# Mutating a minibinder against a peptidylprolyl isomerase

The target, a eukaryotic peptidylprolyl isomerase: MQTTGSGIQYQVTKQGDGGAKPPKGTKVKAHYTGWLKGFNDGPAFDSSRTKGRFFEFQAGVGQVIPGWDEMICDMTKGEARNIILPPNMAYGSRGAGGVIPPNATLYFEMELVDF

The starting binder, 94 residues long: ESEEEELLEEFEEELEELEEELEEEFEEGEEGSEEISEIIERAFKLFARVYKVTGMKMDLLVYYYRLSKKLDDVNFKRFDKGFEEFVEEIERER

Co-folded model of the target and the binder:
């Protein structure tokens, strides 16, 4: 795994097209699965793949947690990554009641499907 | 599809309105007021509609994240507890 200056650990699991990365403000289509304990360790807290639809958001503008913004804006179309987000790049000490505990490290697989 | 996309855009506009209303309430120094409680109640009604359309918790987490940034600690704790109860409810309905 590689580690960013922000403390995110990631591993490219599928190469993208090597082309443009999403400019800030771009609406992207992504797939994800998220875990609290580790990749494929226990039940995912959610996944777009089981819903049969993409998750869409504007990249790089703070709509999503900082770790997602940093990762998606550094990916090319078709790229997938395993991503470990420290709490300060996720939901911090606040968490998100019922889903994300306080100070949780989050594990995501993420794929940039289209933009 | 295109109908779903239109609904999601309407939900986004509604969320932006809630964000603006929260900003206005705190700028006016009316922290912990009935107005903030009403905004939070409207937020959960929006969350229910969003989840019914998408079925993904990530949409809820996105909206939750954006609204939580607009709340002081006291109102955040109430919001967070309500979110926990909401998630428990939707998981029992699945």
């Amino acid at each position: 795994m590689q580690t960013t200056g922000s403390g995110i650990q990631y591993q490219v699991t599928k190469q993208g097209d090597g082309g443009a990365k999403p400019p800030k403000g771009t609406k992207v289509k992504a797939h994800y699965t998220g875990w609290l304990k580790g990749f494929n360790d226990g039940p995912a807290f959610d996944s777009s793949r089981t819903k049969g639809r993409f998750f869409e958001f504007q990249a790089g503008v703070g709509q999503v947690i900082p770790g997602w913004d940093e990762m998606i804006c550094d990916m090319t179309k078709g790229e997938a990554r395993n991503i470990i987000l420290p709490p300060n790049m996720a939901y911090g000490s606040r968490g998100a009641g019922g889903v994300i505990p306080p100070n949780a490290t989050l594990y995501f697989e993420m794929e940039l499907v289209d933009f | 599809e295109s109908e779903e996309e239109e609904l999601l855009e309407e939900f986004e506009e509604e969320l932006e309105e809630l964000e603006e209303e929260l900003e206005e309430e705190f700028e006016e120094g009316e922290e912990g007021s009935e107005e903030i409680s009403e905004i939070i109640e409207r937020a959960f009604k929006l969350f229910a509609r969003v989840y019914k359309v998408t079925g993904m918790k990530m949409d809820l987490l996105v909206y939750y994240y954006r609204l939580s940034k607009k709340l002081d600690d006291v109102n955040f704790k109430r919001f967070d507890k309500g979110f926990e109860e909401f998630v428990e409810e939707i998981e029992r309905e699945r």

The site is a hollow lined by the target's Tyr32, Phe55, Trp68, Tyr91 and Phe108. Around it run target segments from Asp46 to Arg53, Gly62 to Pro66, and Arg94 to Val99. The binder lays its third helix across the hollow, with its first and fourth helices alongside.

Nothing here was measured: all structures and effects on binding are computed predictions. Each mutant is compared with the parent sequence, the best design so far.

## 1. T54W/M58S/Y65V/D80Q

Binder Met58 sits among target Tyr32, Phe55, Trp68 and Phe108, and binder Tyr65 lies against target Val64, Ile65 and Tyr91. Binder Thr54 grazes target Arg53, while binder Asp80 hydrogen-bonds to target Gly97's backbone.

Predicted binding is far weaker, and the mutant cannot be placed reliably. Shrinking two large interface side chains probably matters, but no mutation is isolated.

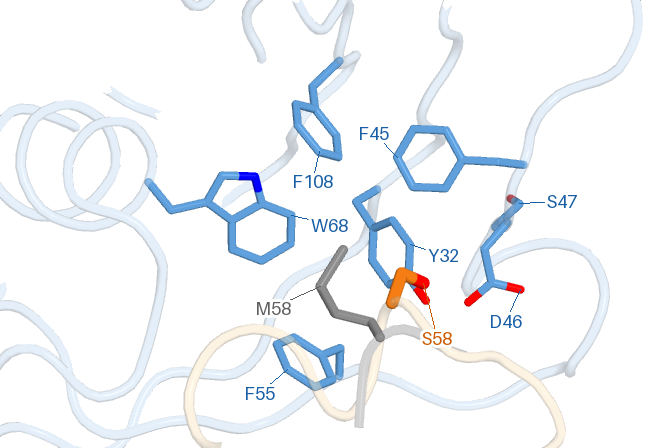
M58S overlaid on the parent pose near target Tyr32, Phe55 and Trp68, with the old side chain gray, the new orange and the target blue. In every panel, a dashed line is a polar contact in that particular model; the text follows the consensus of the predictions, so the two can differ.

## 2. L71F

Binder Leu71, in a loop, makes a backbone hydrogen bond to target Arg94.

The mutation is predicted to be harmless but is not kept. Phenylalanine only brushes that arginine, so its ring seems to add little.

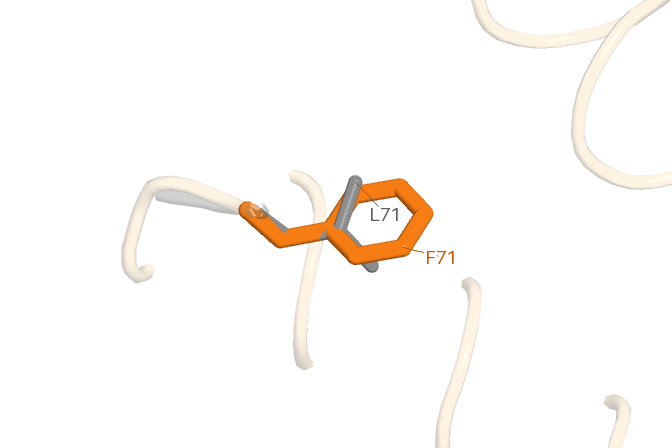
L71F, with no target residue near enough to draw.

## 3. L61A

Binder Leu61, in the third helix, nestles against target Tyr91 and Val99.

The mutant is predicted to bind much more weakly. Alanine hardly reaches the tyrosine and loses the valine, probably leaving a hydrophobic gap.

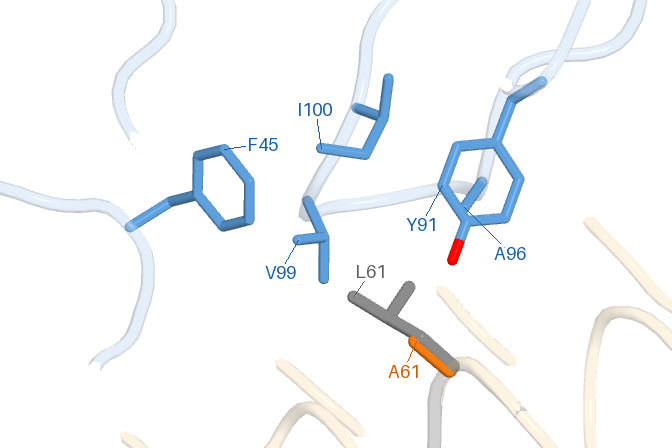
L61A near target Phe45, Tyr91 and Val99.

## 4. M56G/Y65I/R66Y/V87P

Binder Met56, in a loop, touches target Tyr32, Ser48, Lys51, Arg53 and Phe55. Binder Tyr65, Arg66 and Val87 meet target Val64, Gln63 and Val99, respectively.

This mutant scores far below the parent sequence, and its position on the target is uncertain. Proline may disrupt the fourth helix and glycine loosen the loop, though the blame cannot be divided.

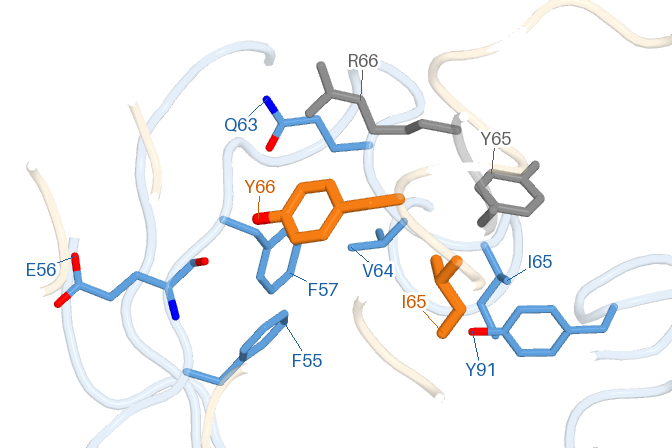
Y65I/R66Y overlaid on the parent pose near target Gln63, Val64, Ile65 and Tyr91.

## 5. M56N

Binder Met56 lies along the hollow's rim, where target Ser48, Lys51 and Arg53 offer largely polar surroundings.

Predicted binding is stronger, and this becomes the parent sequence. Asparagine hydrogen-bonds to target Asp46 and the backbone of target Ser47, while binder Lys57 gains contact with target Val99. A short amide probably suits this rim better than a greasy chain.

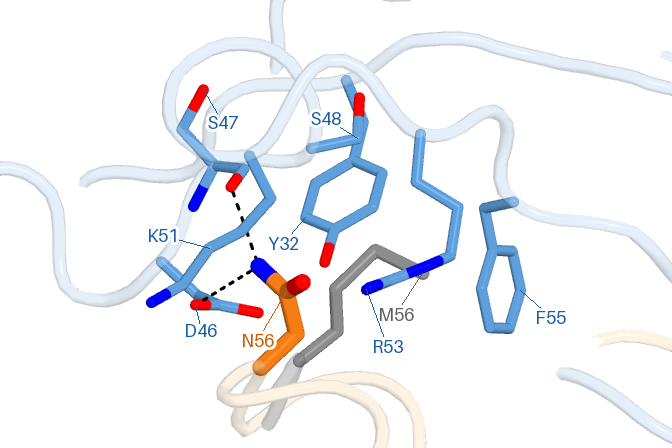
M56N among target Tyr32, Asp46, Ser47 and Lys51.

## 6. E4I/Y65F/R66Y/K69R

Binder Glu4 forms a salt bridge with target Arg53. Binder Tyr65, Arg66 and Lys69 meet target Val64, Gln63 and the Gly62 backbone, respectively.

The mutant is predicted to bind far more weakly. Phe65 and Arg69 preserve the old contacts, whereas Ile4 gives up the salt bridge and Tyr66 finds no lasting partner. Either loss could contribute.

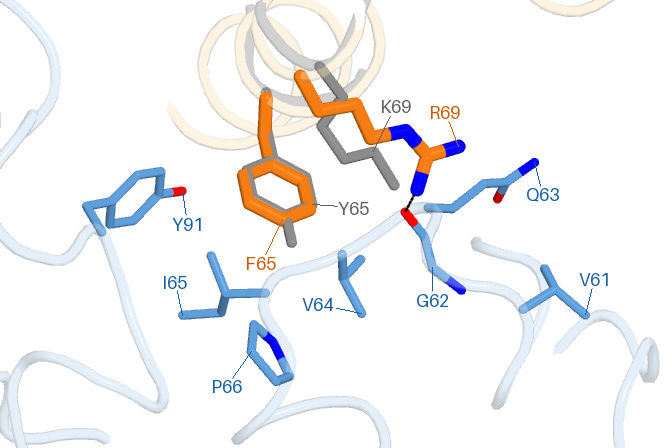
Y65F/K69R near target Gly62, Val64, Ile65 and Tyr91.

## 7. R66Y

Binder Arg66, in the third helix, rests against target Gln63.

Alone, this mutation is predicted to be very harmful. Tyrosine loses that contact, and binder Lys57 leaves target Val99. A rigid ring may be unable to follow the surface as arginine does. R66Y could thus account for much of the drop in mutants 4 and 6.

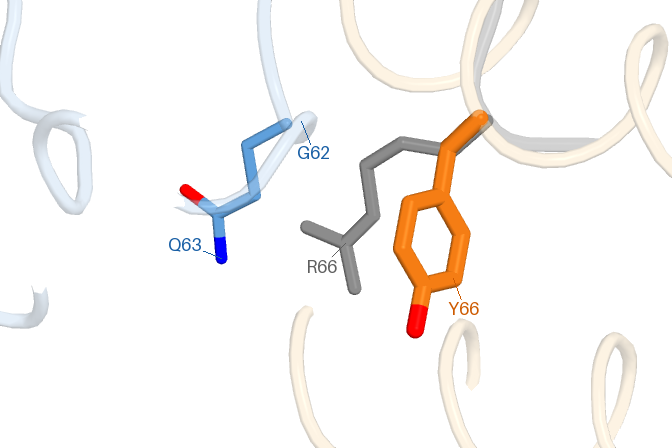
R66Y near target Gly62 and Gln63.

## 8. M58Q/L61V/D80M

Binder Met58 fills the aromatic hollow, binder Leu61 touches target Phe45, Tyr91 and Val99, and binder Asp80 bonds to target Gly97's backbone.

Predicted binding is much weaker. Gln58 contacts target Asp46 instead of the rings, Val61 trades target Phe45 for Ala96, and Met80 loses the hydrogen bond. Binder Lys57 also loses contacts. Vacating the hollow is a plausible cause, though not an isolated one.

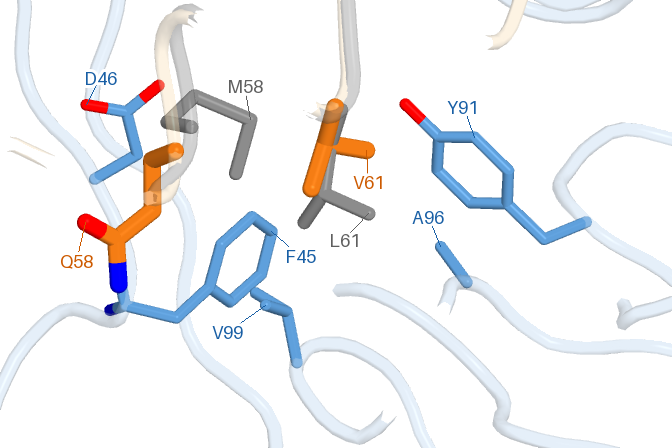
M58Q/L61V, with the old binder overlaid on the new pose, near target Phe45, Asp46, Tyr91 and Val99.

## 9. D73N

Binder Asp73, in the fourth helix, forms a salt bridge with target Arg94.

The mutant scores below the parent sequence. Asparagine still hydrogen-bonds to the arginine and is similar in shape, so the missing charge is the likely reason.

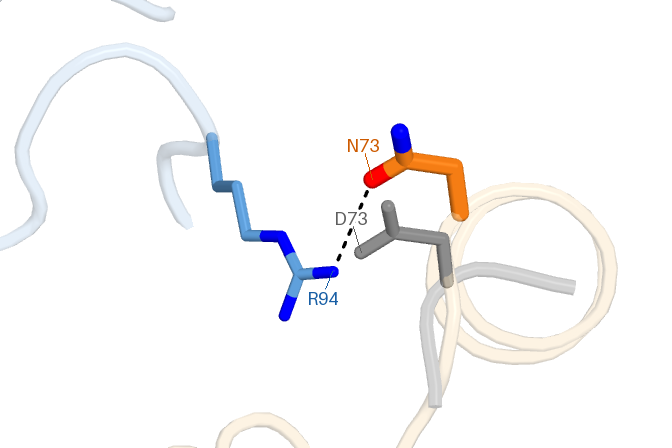
D73N beside target Arg94.

## 10. D59R/F83L/V87I

Binder Asp59 touches target Phe55. In the binder's fourth helix, Phe83 covers target Ala96 and Gly97, and Val87 meets target Val99.

Predicted binding is about unchanged, so the parent sequence stays. Those contacts survive, and Arg59 adds a hydrogen bond to target Glu56's backbone. Elsewhere, binder Lys69 loses its bond to target Gly62; gains and losses may cancel.

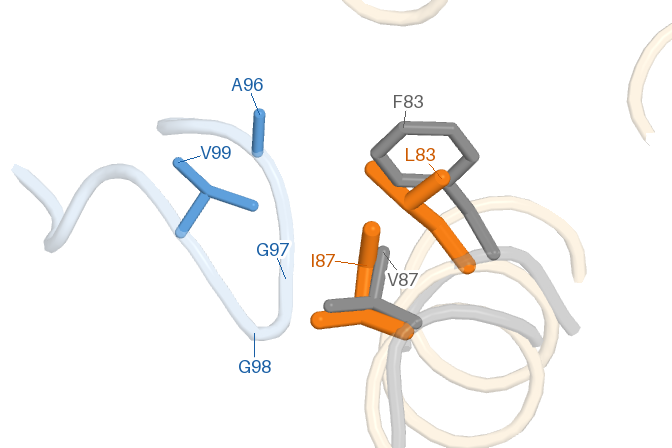
F83L/V87I near target Ala96, Gly97 and Val99.

## 11. K57I/V62S/Y65W

Binder Lys57 touches target Asp46 and Val99, binder Val62 meets target Phe55, and binder Tyr65 lies against target Val64, Ile65 and Tyr91.

The mutant is predicted to bind more tightly, and all three mutations are kept. Ile57 retains lysine's contacts, and Ser62 adds a hydrogen bond to target Gln63's backbone. Trp65 extends to target Pro66 and bonds to the backbone of target Gly62 and Val64. Satisfying this exposed backbone probably helps, though the credit cannot be split.

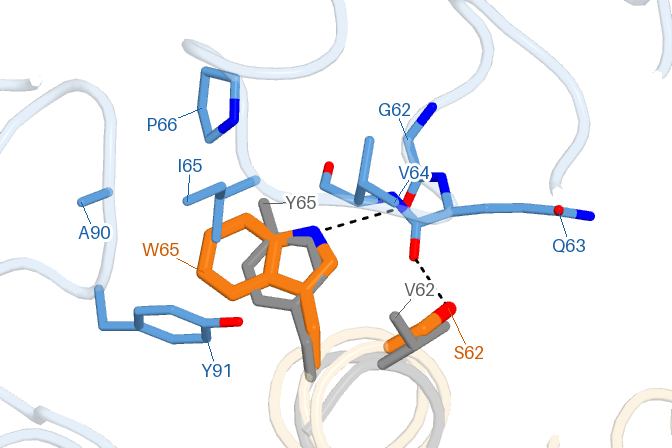
V62S/Y65W near target Gly62, Gln63, Val64 and Pro66.

## 12. R78K

Binder Arg78, in the fourth helix, has no persistent contact with the target.

The mutant scores level with the parent sequence and is set aside. Lysine keeps the charge and likewise stays clear of the interface.

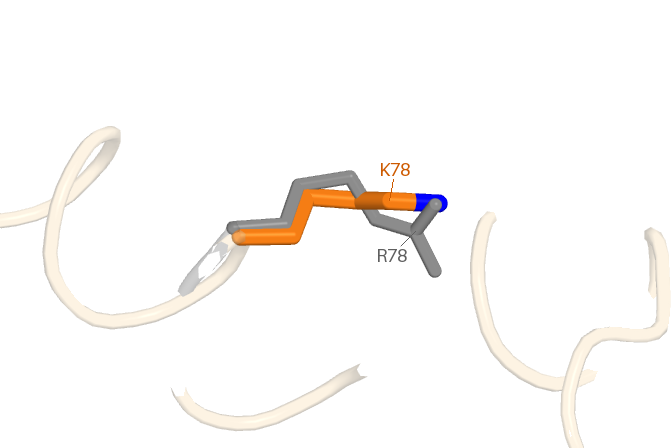
R78K, with no target residue within drawing range.

## 13. E4Y

Binder Glu4, in the first helix, pairs with the charge of target Arg53.

This mutation is predicted to be helpful and is carried forward. Tyrosine lies against the arginine, binder Glu5 gains a salt bridge with target Lys27, and binder Leu8 reaches target Glu56. Aromatic rings pair well with arginine, which may seat this helix more snugly.

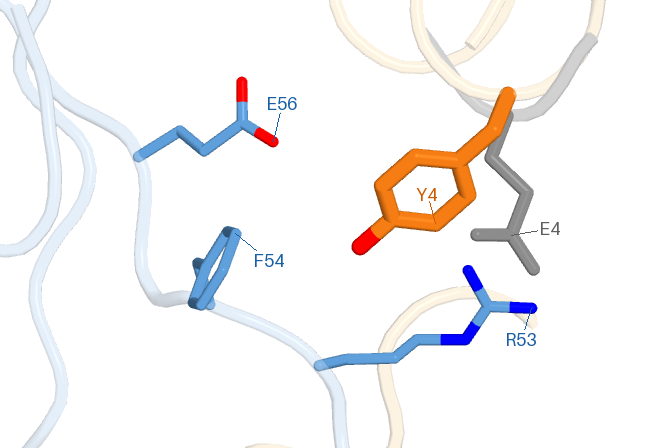
E4Y near target Arg53, Phe54 and Glu56.

## 14. E5Q/E12V/D59S/W65Y

Binder Glu5 forms salt bridges with target Lys27 and Lys29, despite nearby target Glu56. Binder Glu12 hydrogen-bonds to target Gln63, binder Asp59 touches target Phe55, and binder Trp65 grips the target's Gly62–Pro66 segment.

Predicted binding is weaker. Gln5 trades its salt bridges for a hydrogen bond to target Glu56, Val12 loses contact, and Ser59 keeps little. Tyr65 lacks tryptophan's backbone bonds and its reach to target Pro66. Any of these could contribute.

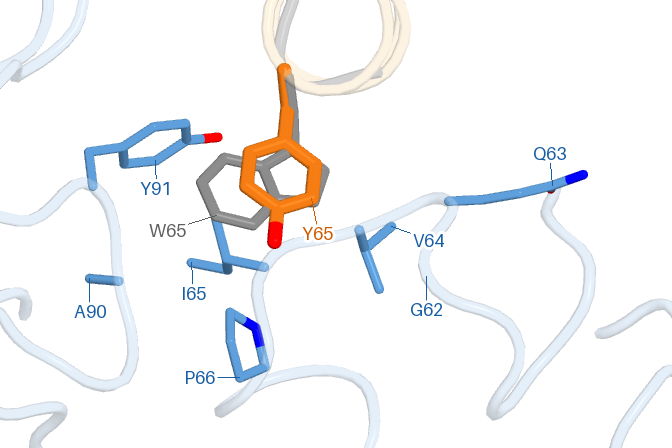
W65Y near target Gly62, Val64, Pro66 and Tyr91.

## 15. E84K

Binder Glu84, in the fourth helix, lies over target Gly97 and Gly98.

Reversing the charge is predicted to be harmless, and the parent sequence remains. Lysine covers the same glycines, which presumably have little preference for either charge.

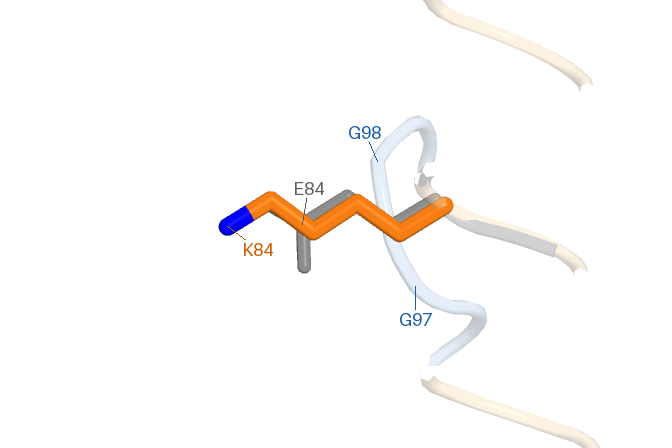
E84K beside target Gly97 and Gly98.

## 16. E30N/V53A/Y64H/E84K

Binder Glu30 is clear of the target, binder Val53 skims target Arg53, and binder Glu84 covers target Gly97 and Gly98. Binder Tyr64 touches target Ala96 and bonds to target Gly95's backbone.

The mutant scores above the parent sequence and replaces it. His64 keeps the alanine contact but loses the hydrogen bond, while binder Leu61 gains contact with target Phe45. These shifts do not clearly explain the gain, and E84K alone made no difference.

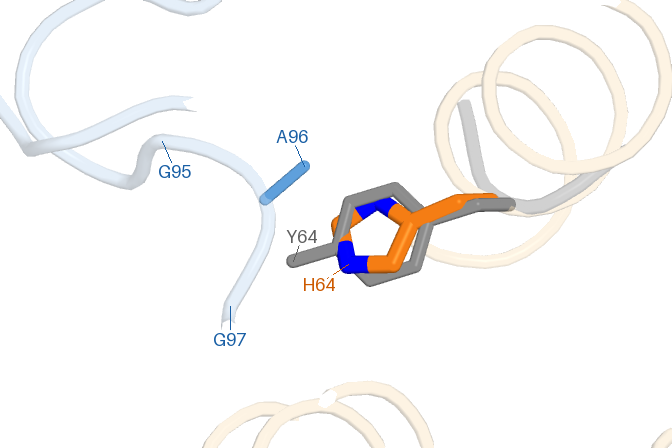
Y64H near target Gly95, Ala96 and Gly97.

## 17. G55D/W65R/D73L

Binder Gly55 makes a backbone hydrogen bond to target Lys51. Binder Trp65 spans the target's Gly62–Pro66 segment, and binder Asp73 pairs with target Arg94.

The mutant is predicted to bind more weakly. Asp55 keeps its backbone bond, but Arg65 loses target Gly62 and Pro66, and Leu73 forfeits the salt bridge. As with D73N, the lost charge probably contributes.

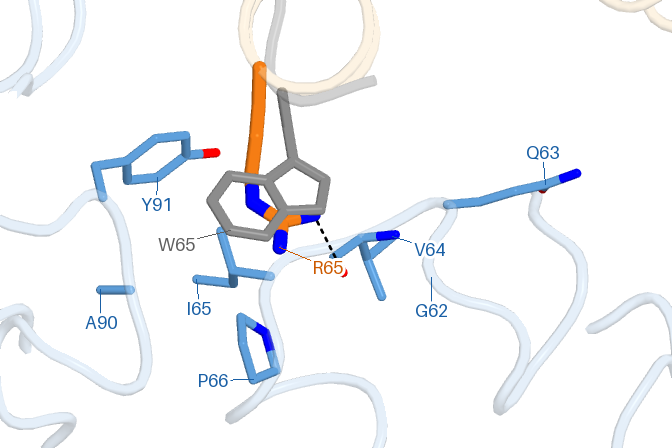
W65R near target Gly62, Val64, Ile65 and Tyr91.

## 18. S68Q

Binder Ser68, late in the third helix, hydrogen-bonds through its backbone to target Arg94.

Predicted binding is essentially the same, and the mutation is not kept. Glutamine adds a side-chain bond to that arginine, perhaps worth little where water competes.

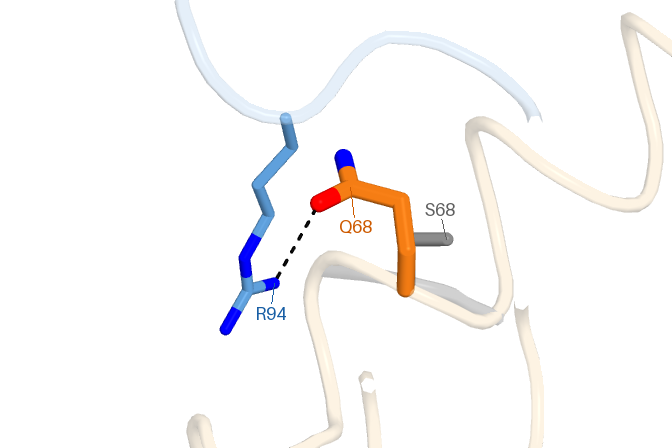
S68Q beside target Arg94.

## What this target wants from a binder

The best design is mutant 16, carrying E4Y/E30N/V53A/M56N/K57I/V62S/Y64H/Y65W/E84K. It has a confidently modelled interface and is predicted to bind far more tightly than the starting binder.

Its sequence: ESEYEELLEEFEEELEELEEELEEEFEEGNEGSEEISEIIERAFKLFARVYKATGNIMDLLSYHWRLSKKLDDVNFKRFDKGFKEFVEEIERER

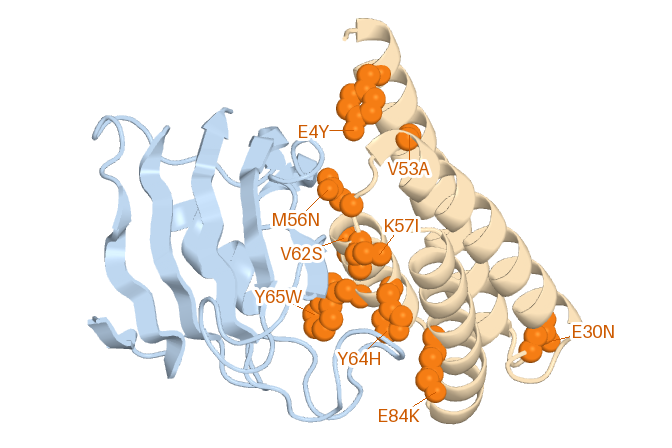
The final complex, with the target pale blue, the binder pale orange and side chains changed from the start as orange spheres.

The predictions favor a hydrophobic center on the binder's third helix: Met58 in the aromatic hollow, Leu61 against target Tyr91 and Val99, and Trp65 combining bulk with hydrogen bonds to the target backbone. Of these, only position 61 was mutated alone, so the evidence for the others is less direct.

Around that center, they favor a small amide at binder position 56 for the polar rim, arginine at 66 beside target Gln63, an acid at 73 facing target Arg94, and an aromatic ring at 4 against target Arg53. Binder positions 68, 71, 78 and 84 tolerate the substitutions tried.

The changes to avoid, on these predictions, are shrinking binder Leu61, putting tyrosine at 66 and removing the charge at 73. Small or polar replacements for binder Met58, and any retreat from Trp65, also look risky.